User: What surface does this minibinder cover on its target, a SnoaL-like domain-containing protein from Streptosporangiales?

Target: MNDRHVALISAFYDALGRADFAAMERCYHPEVSFGDPIFQEVEGRDRVMRMWRIQLGVRDGLKSEYRDVTADDFTGTAHWTSRYTFHSTGREVVNEIDSLFRFEDDLIVRHHDDFDFRRWSKMALGRPHGLLFGWTPMWRKTIRDRATQQLDEMRPS

Starting binder: MNLFLEFLLDRGDEFDEETLYKFLVNYLFLIAIKSYFNMSDDDFNEIINSLSSFVKKAYDSGDDFDVDKIFDKFLGSSDFIKILLKYA

In silico complex, binder last:
Amino acid sequence: MNDRHVALISAFYDALGRADFAAMERCYHPEVSFGDPIFQEVEGRDRVMRMWRIQLGVRDGLKSEYRDVTADDFTGTAHWTSRYTFHSTGREVVNEIDSLFRFEDDLIVRHHDDFDFRRWSKMALGRPHGLLFGWTPMWRKTIRDRATQQLDEMRPS
Amino acid sequence: MNLFLEFLLDRGDEFDEETLYKFLVNYLFLIAIKSYFNMSDDDFNEIINSLSSFVKKAYDSGDDFDVDKIFDKFLGSSDFIKILLKYA
């Protein structure tokens, strides 16, 4: 157990929960890389912080909890629960994330978040076939009309 | 990281936060479609490349840059529908 690295992970999540981007940035090594099911392999602290500003910006009323923070000299893990209203749909989200960290110079140099994207998308966006609310009759009609038009254009003379 | 996400993160300074949120939300919609249809990575990458071209054309045109309209036009395009029909 490395108490300094446990404190670092905890400081990151505390800052995230209050959208304190400056405090989050101070936890990261300049060469940090980040990955999750949405943003694969974001390289560099400036890009990672822009990713967080965008992602947290769509999470209205964010309430964040974390637990099971463990770390040694090289790696750390934690679990966090993210609760919010998804901005564009107004739907309630409860996301469960497993985080893996690597450290260099007592800063986070690798950060990987893992969560069930299908589960997340059903909460945030709704069921794919039913969620496509702007999709249901009109968009399906558009697809069918385009498919029919393509078949008519393929008919031999 | 695909070309659309690189665009979003690298050119983000050129857009206000509302526009960036619209890009993200519409991209998440495409990932949900990929997941729903169990779409291959190759077909999804083709969709992303075509989308990137639509976005670039709209950006270069100098007209009002309306992300939701660009995505609506793309989702109705032959480039997108042709791929989606493989899974219909």

Model: It covers a largely hydrophobic stretch, including target I38, F39, I54, F117 and W139, with arginines such as R47, R50 and R118 alongside. All structures and binding effects here are computed, not measured. Each round is compared with the reference, the best design so far.

User: Gain, loss or no change from S35E+S77D?

Model: A predicted gain, so this becomes the reference. In binder helix 2, S35 hydrogen-bonds to target R118. Glutamate keeps the backbone bond, adds a salt bridge to that arginine and lies against target F117. Binder loop residue 77 gives up a faint contact with target R146. Charge pairing plausibly helps, though neither mutation is tested alone.

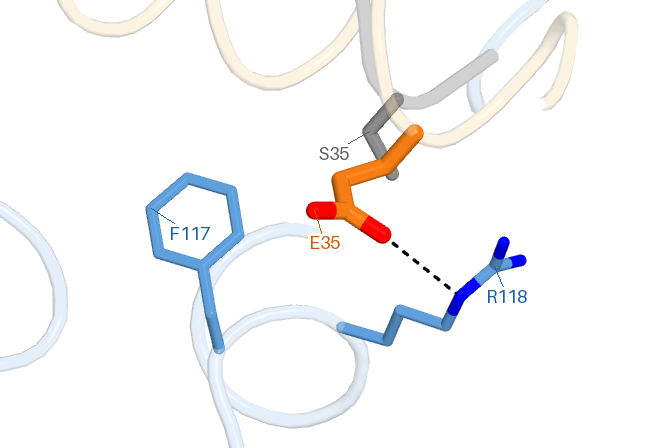
S35E beside target F117 and R118, with the old side chain gray, the new one orange and target residues blue. In every panel, a dashed line is a polar contact in that particular model; the description keeps to bonds found in a majority of the models.

User: Briefly: L8M and binding?

Model: The prediction is that it impairs binding, so L8 stays. This helix 1 leucine touches target I54, and methionine also reaches F39. Elsewhere, binder M1 loses target V42 and binder V25 loses target F86, while other contacts form. The contacts give no clear explanation.

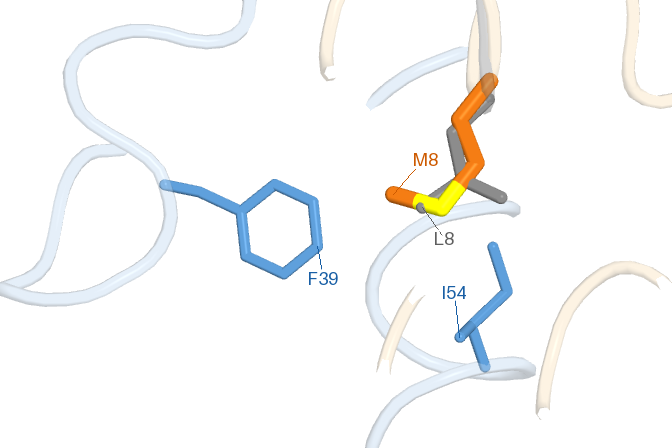
L8M with target F39 and I54.

User: Is L28Y a neutral change as far as binding goes?

Model: No, it's predicted to be severely detrimental, and is dropped. Binder L28, in helix 2, nestles among target I38, F86, F117 and W120. With tyrosine, the binder cannot be placed reliably. A large ring with a polar tip probably doesn't fit this hydrophobic pocket.

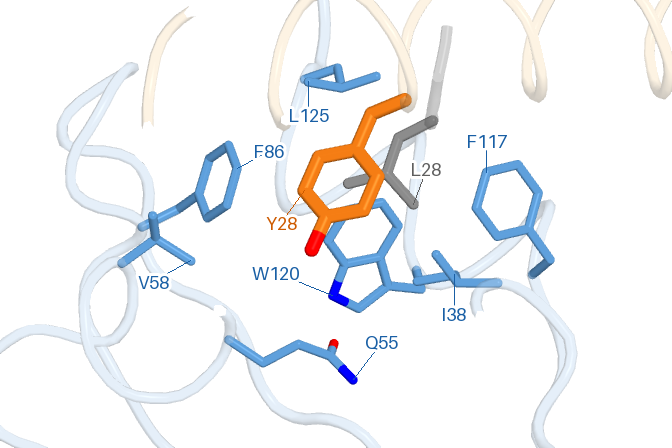
L28Y amid target I38, F86, F117, W120 and L125.

User: Would L28V disrupt binding to the target?

Model: No, it enhances predicted binding and joins the reference. Valine keeps target I38, F117 and W120, trading F86 for L125. Binder E6 also gains a salt bridge to target R47, and binder E18 a hydrogen bond to target H87. Given the tyrosine result, a compact side chain seems to seat the helix better.

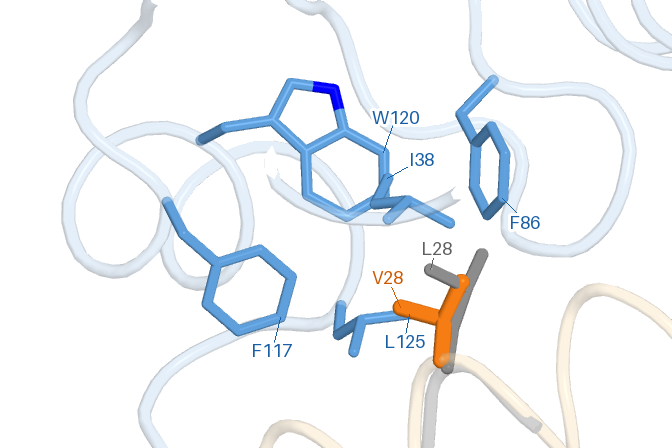
L28V among target I38, F86, F117, W120 and L125.

User: Does A32I+F80L cost us anything in binding?

Model: Yes, predicted binding falls, and the reference stands. In helix 2, A32 only grazes target F117 and L125, whereas isoleucine presses against F117, S121 and L132. In helix 5, leucine meets target W139, where binder F80 had no stable contact in the reference. The added contacts don't explain the loss, and either mutation could be responsible.

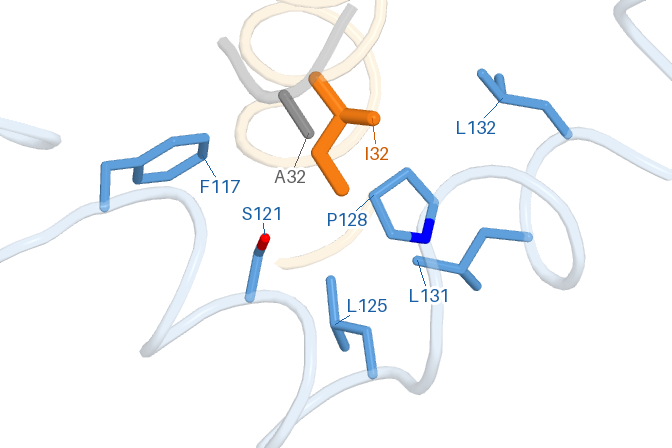
A32I with target F117, S121, L125 and L132.

User: Gain, loss or no change from G12E+L24F?

Model: A computed gain, and both enter the reference. In helix 1, G12 has no lasting target contact, while glutamate rests against R50 and I54. In helix 2, L24 touches target F39 and V58; phenylalanine adds I38, I54 and F86, although binder V28 loses target F117. The ring may fill this hydrophobic hollow better, but the credit belongs to the pair.

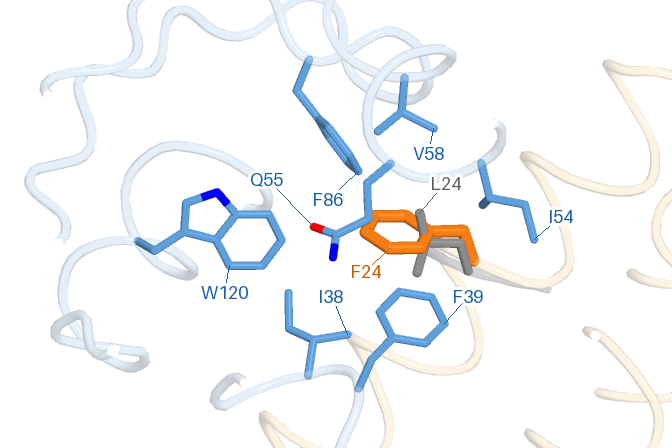
L24F surrounded by target I38, F39, I54, V58 and F86.

User: Briefly: Y27L and binding?

Model: It sharply impairs modelled binding, so Y27 stays. Both side chains touch target I38 from helix 2. Binder V25 loses target S88, while binder V28 regains target F117. Such small shifts hardly explain the drop; perhaps the broad ring covers I38 better or supports the binder's fold.

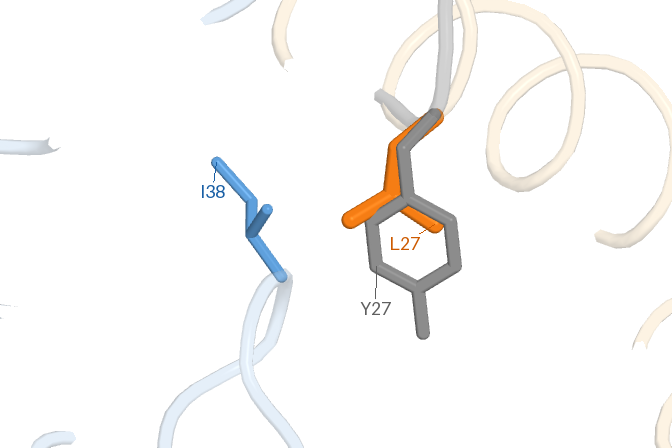
Y27L next to target I38.

User: Is L9I+G76K neutral for binding?

Model: Yes, about neutral in the prediction, leaving the reference unchanged. In helix 1, isoleucine keeps leucine's contacts with target F39, V42 and R50, but exchanges M51 for R47 and loses the backbone hydrogen bond to R50. Binder E12 gains a salt bridge to R50, possibly compensating. In helix 4, G76 brushes target T142, and lysine merely brushes R146.

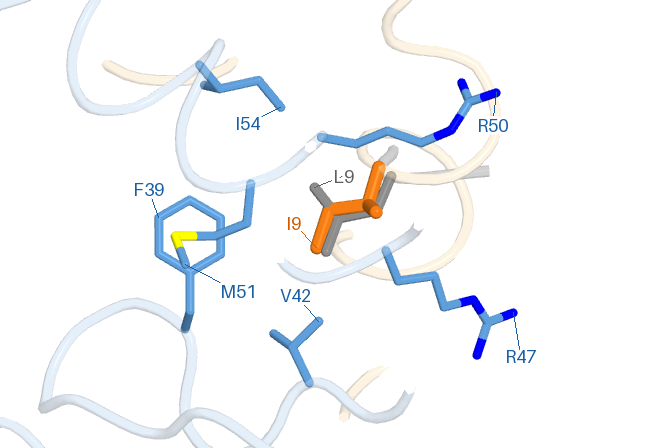
L9I with target F39, V42, R47, R50 and M51.

User: Would L9I+E17R disrupt binding?

Model: No, predicted binding looks undisturbed, and the reference stays. Isoleucine makes the same exchanges. In helix 2, E17 has no persistent target contact and arginine only skims H87, which may be why the charge reversal is tolerated.

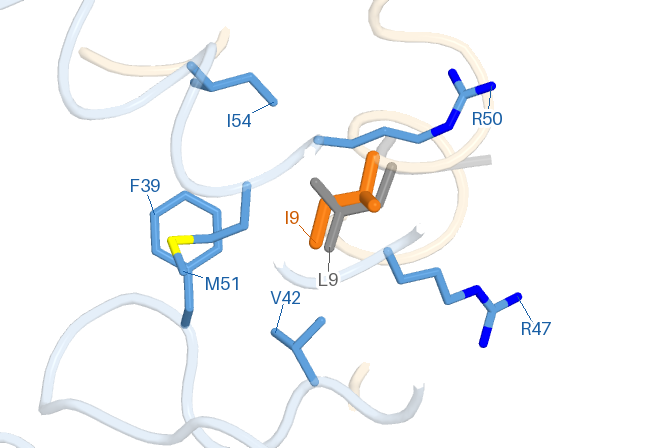
L9I near target F39, V42, R47 and R50.

User: Does I31L+F71V cost us anything?

Model: Yes, predicted binding weakens, so neither is kept. In helix 2, residue 31 touches target I38 and F117 either way, and residue 71 in helix 4 stays off the interface. Binder M1 loses target V42 and R47, and binder L20 loses target I54. Altered shape at 31 or poorer internal packing at 71 might shift the binder, but these can't be separated.

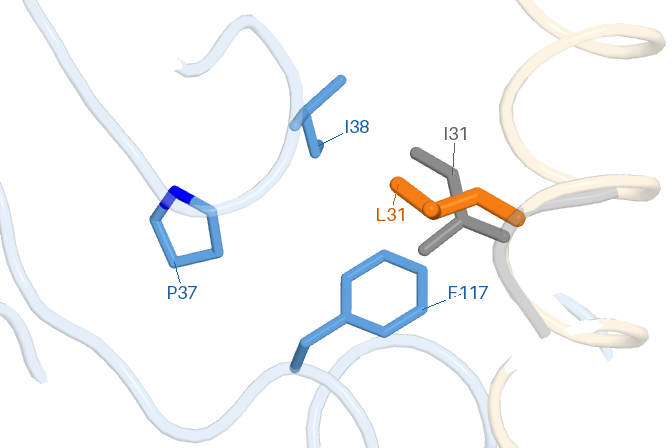
I31L beside target P37, I38 and F117.

User: Gain, loss or no change from E6W+G76V?

Model: A large predicted loss, and the pair is discarded. In helix 1, tryptophan removes binder E6's salt bridge to target R47 and finds no steady partner. Binder M1 also comes away from target V42 and R47. Valine at 76 loses glycine's faint contact with target T142. The missing charge pair is a plausible cause, though β-branched valine could also unsettle helix 4.

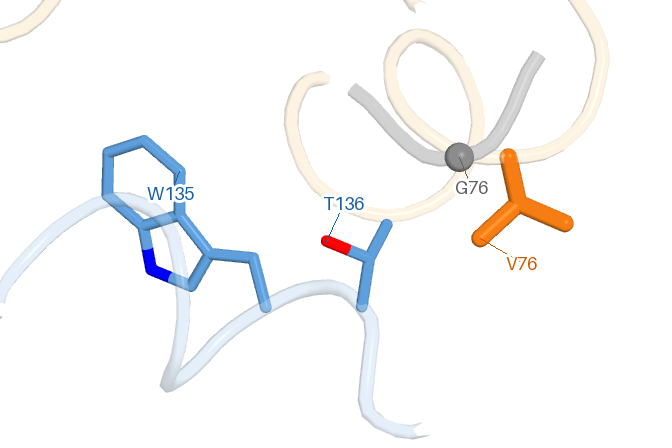
G76V near target W135 and T136, with the old binder laid onto the new pose.

User: Briefly: G76K alone and binding?

Model: Essentially no predicted effect, so G76 remains. Where glycine brushes target T142, lysine now lies against R146, bringing like charges close. Binder L84 gains target W139 and binder L85 gains target I143, which may offset any repulsion.

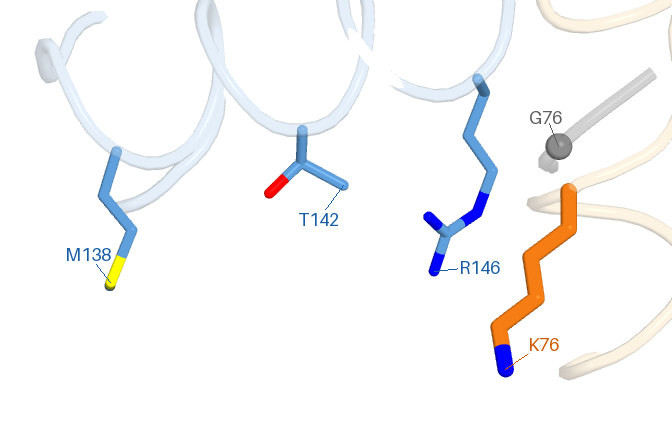
G76K with target M138, T142 and R146.

User: Is L9I+A88Q a neutral change?

Model: Yes, computed binding is about the same, and the reference holds. Isoleucine again trades target M51 for R47, and binder E12 again pairs with target R50. At the binder's C-terminus, neither alanine nor glutamine engages the target consistently. Position 9 appears to accept either branched hydrophobic residue.

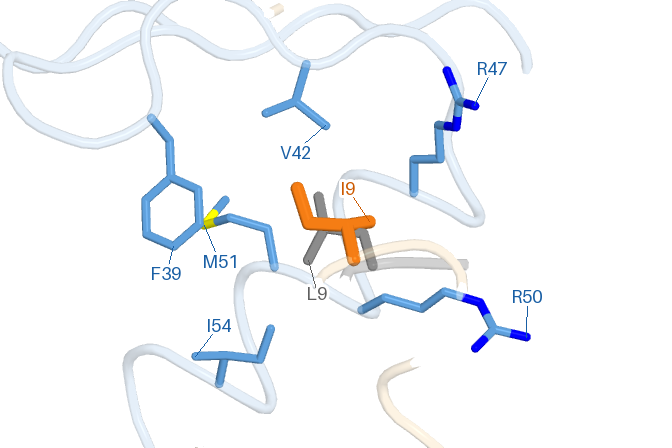
L9I against target F39, V42, R47 and R50.

User: Would L75M+G76L disrupt binding?

Model: No, it looks undisturbed in the model, and the reference is retained. In helix 4, methionine preserves L75's contact with target W139, while leucine at 76 swaps glycine's glancing contact with target T142 for one with R146. Little changes at the interface, which fits the outcome.

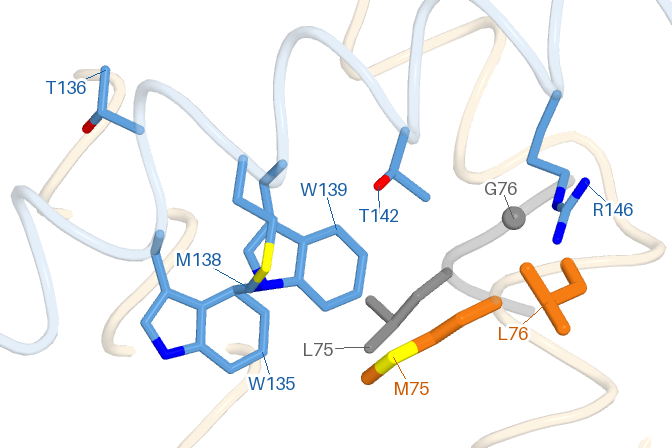
L75M+G76L with target W139, T142 and R146.

User: Does I33L cost us anything?

Model: No cost; predicted binding holds, but I33 stays. This helix 2 isoleucine touches target L132, and leucine also reaches W139 without clear benefit. Either seems to suit this nonpolar patch.

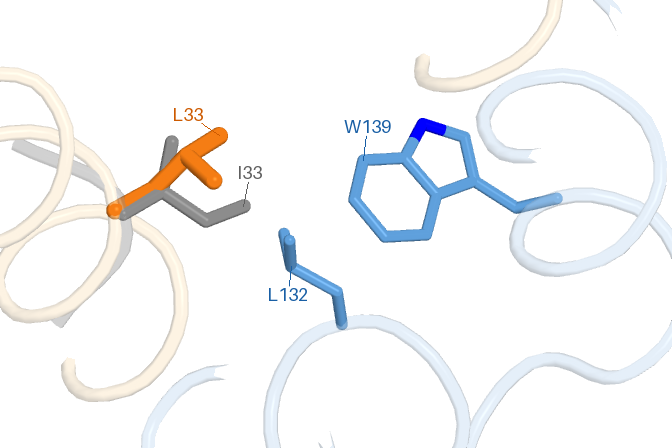
I33L beside target L132 and W139.

User: Which design comes out best overall?

Model: The one carrying G12E+L24F+L28V+S35E+S77D, predicted to bind far better than the start, with a confidently modelled interface.

Final binder: MNLFLEFLLDREDEFDEETLYKFFVNYVFLIAIKEYFNMSDDDFNEIINSLSSFVKKAYDSGDDFDVDKIFDKFLGDSDFIKILLKYA

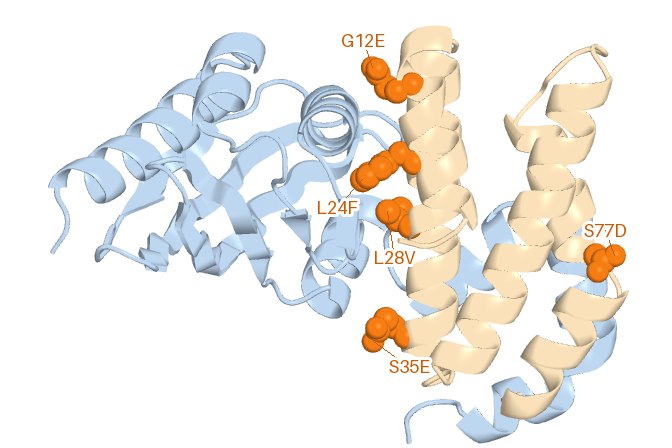
The final complex, with the target pale blue, the binder pale orange and side chains that differ from the start as orange spheres.

User: What does this target want from a binder?

Model: The predictions favor a hydrophobic helix 2 face with carefully matched sizes: compact valine at binder 28 against target I38, W120 and L125, tyrosine at 27 over I38, and phenylalanine at 24 among I38, F39, I54, V58 and F86. In helix 1, they favor leucine at 8 and leucine or isoleucine at 9. Nonpolar residues at binder 29, 33 and 75 cover the area around target L132 and W139.

Acidic side chains appear to suit the arginines: binder E6 and D10 by target R47, E12 and D13 by R50, and E35 by R118. Support for E12, F24 and E35 comes from paired mutations.

The predictions argue most strongly against tyrosine at 28, leucine at 27 and E6W+G76V, and also against L8M, A32I+F80L and I31L+F71V. Extra contacts alone are no reason to expect tighter binding.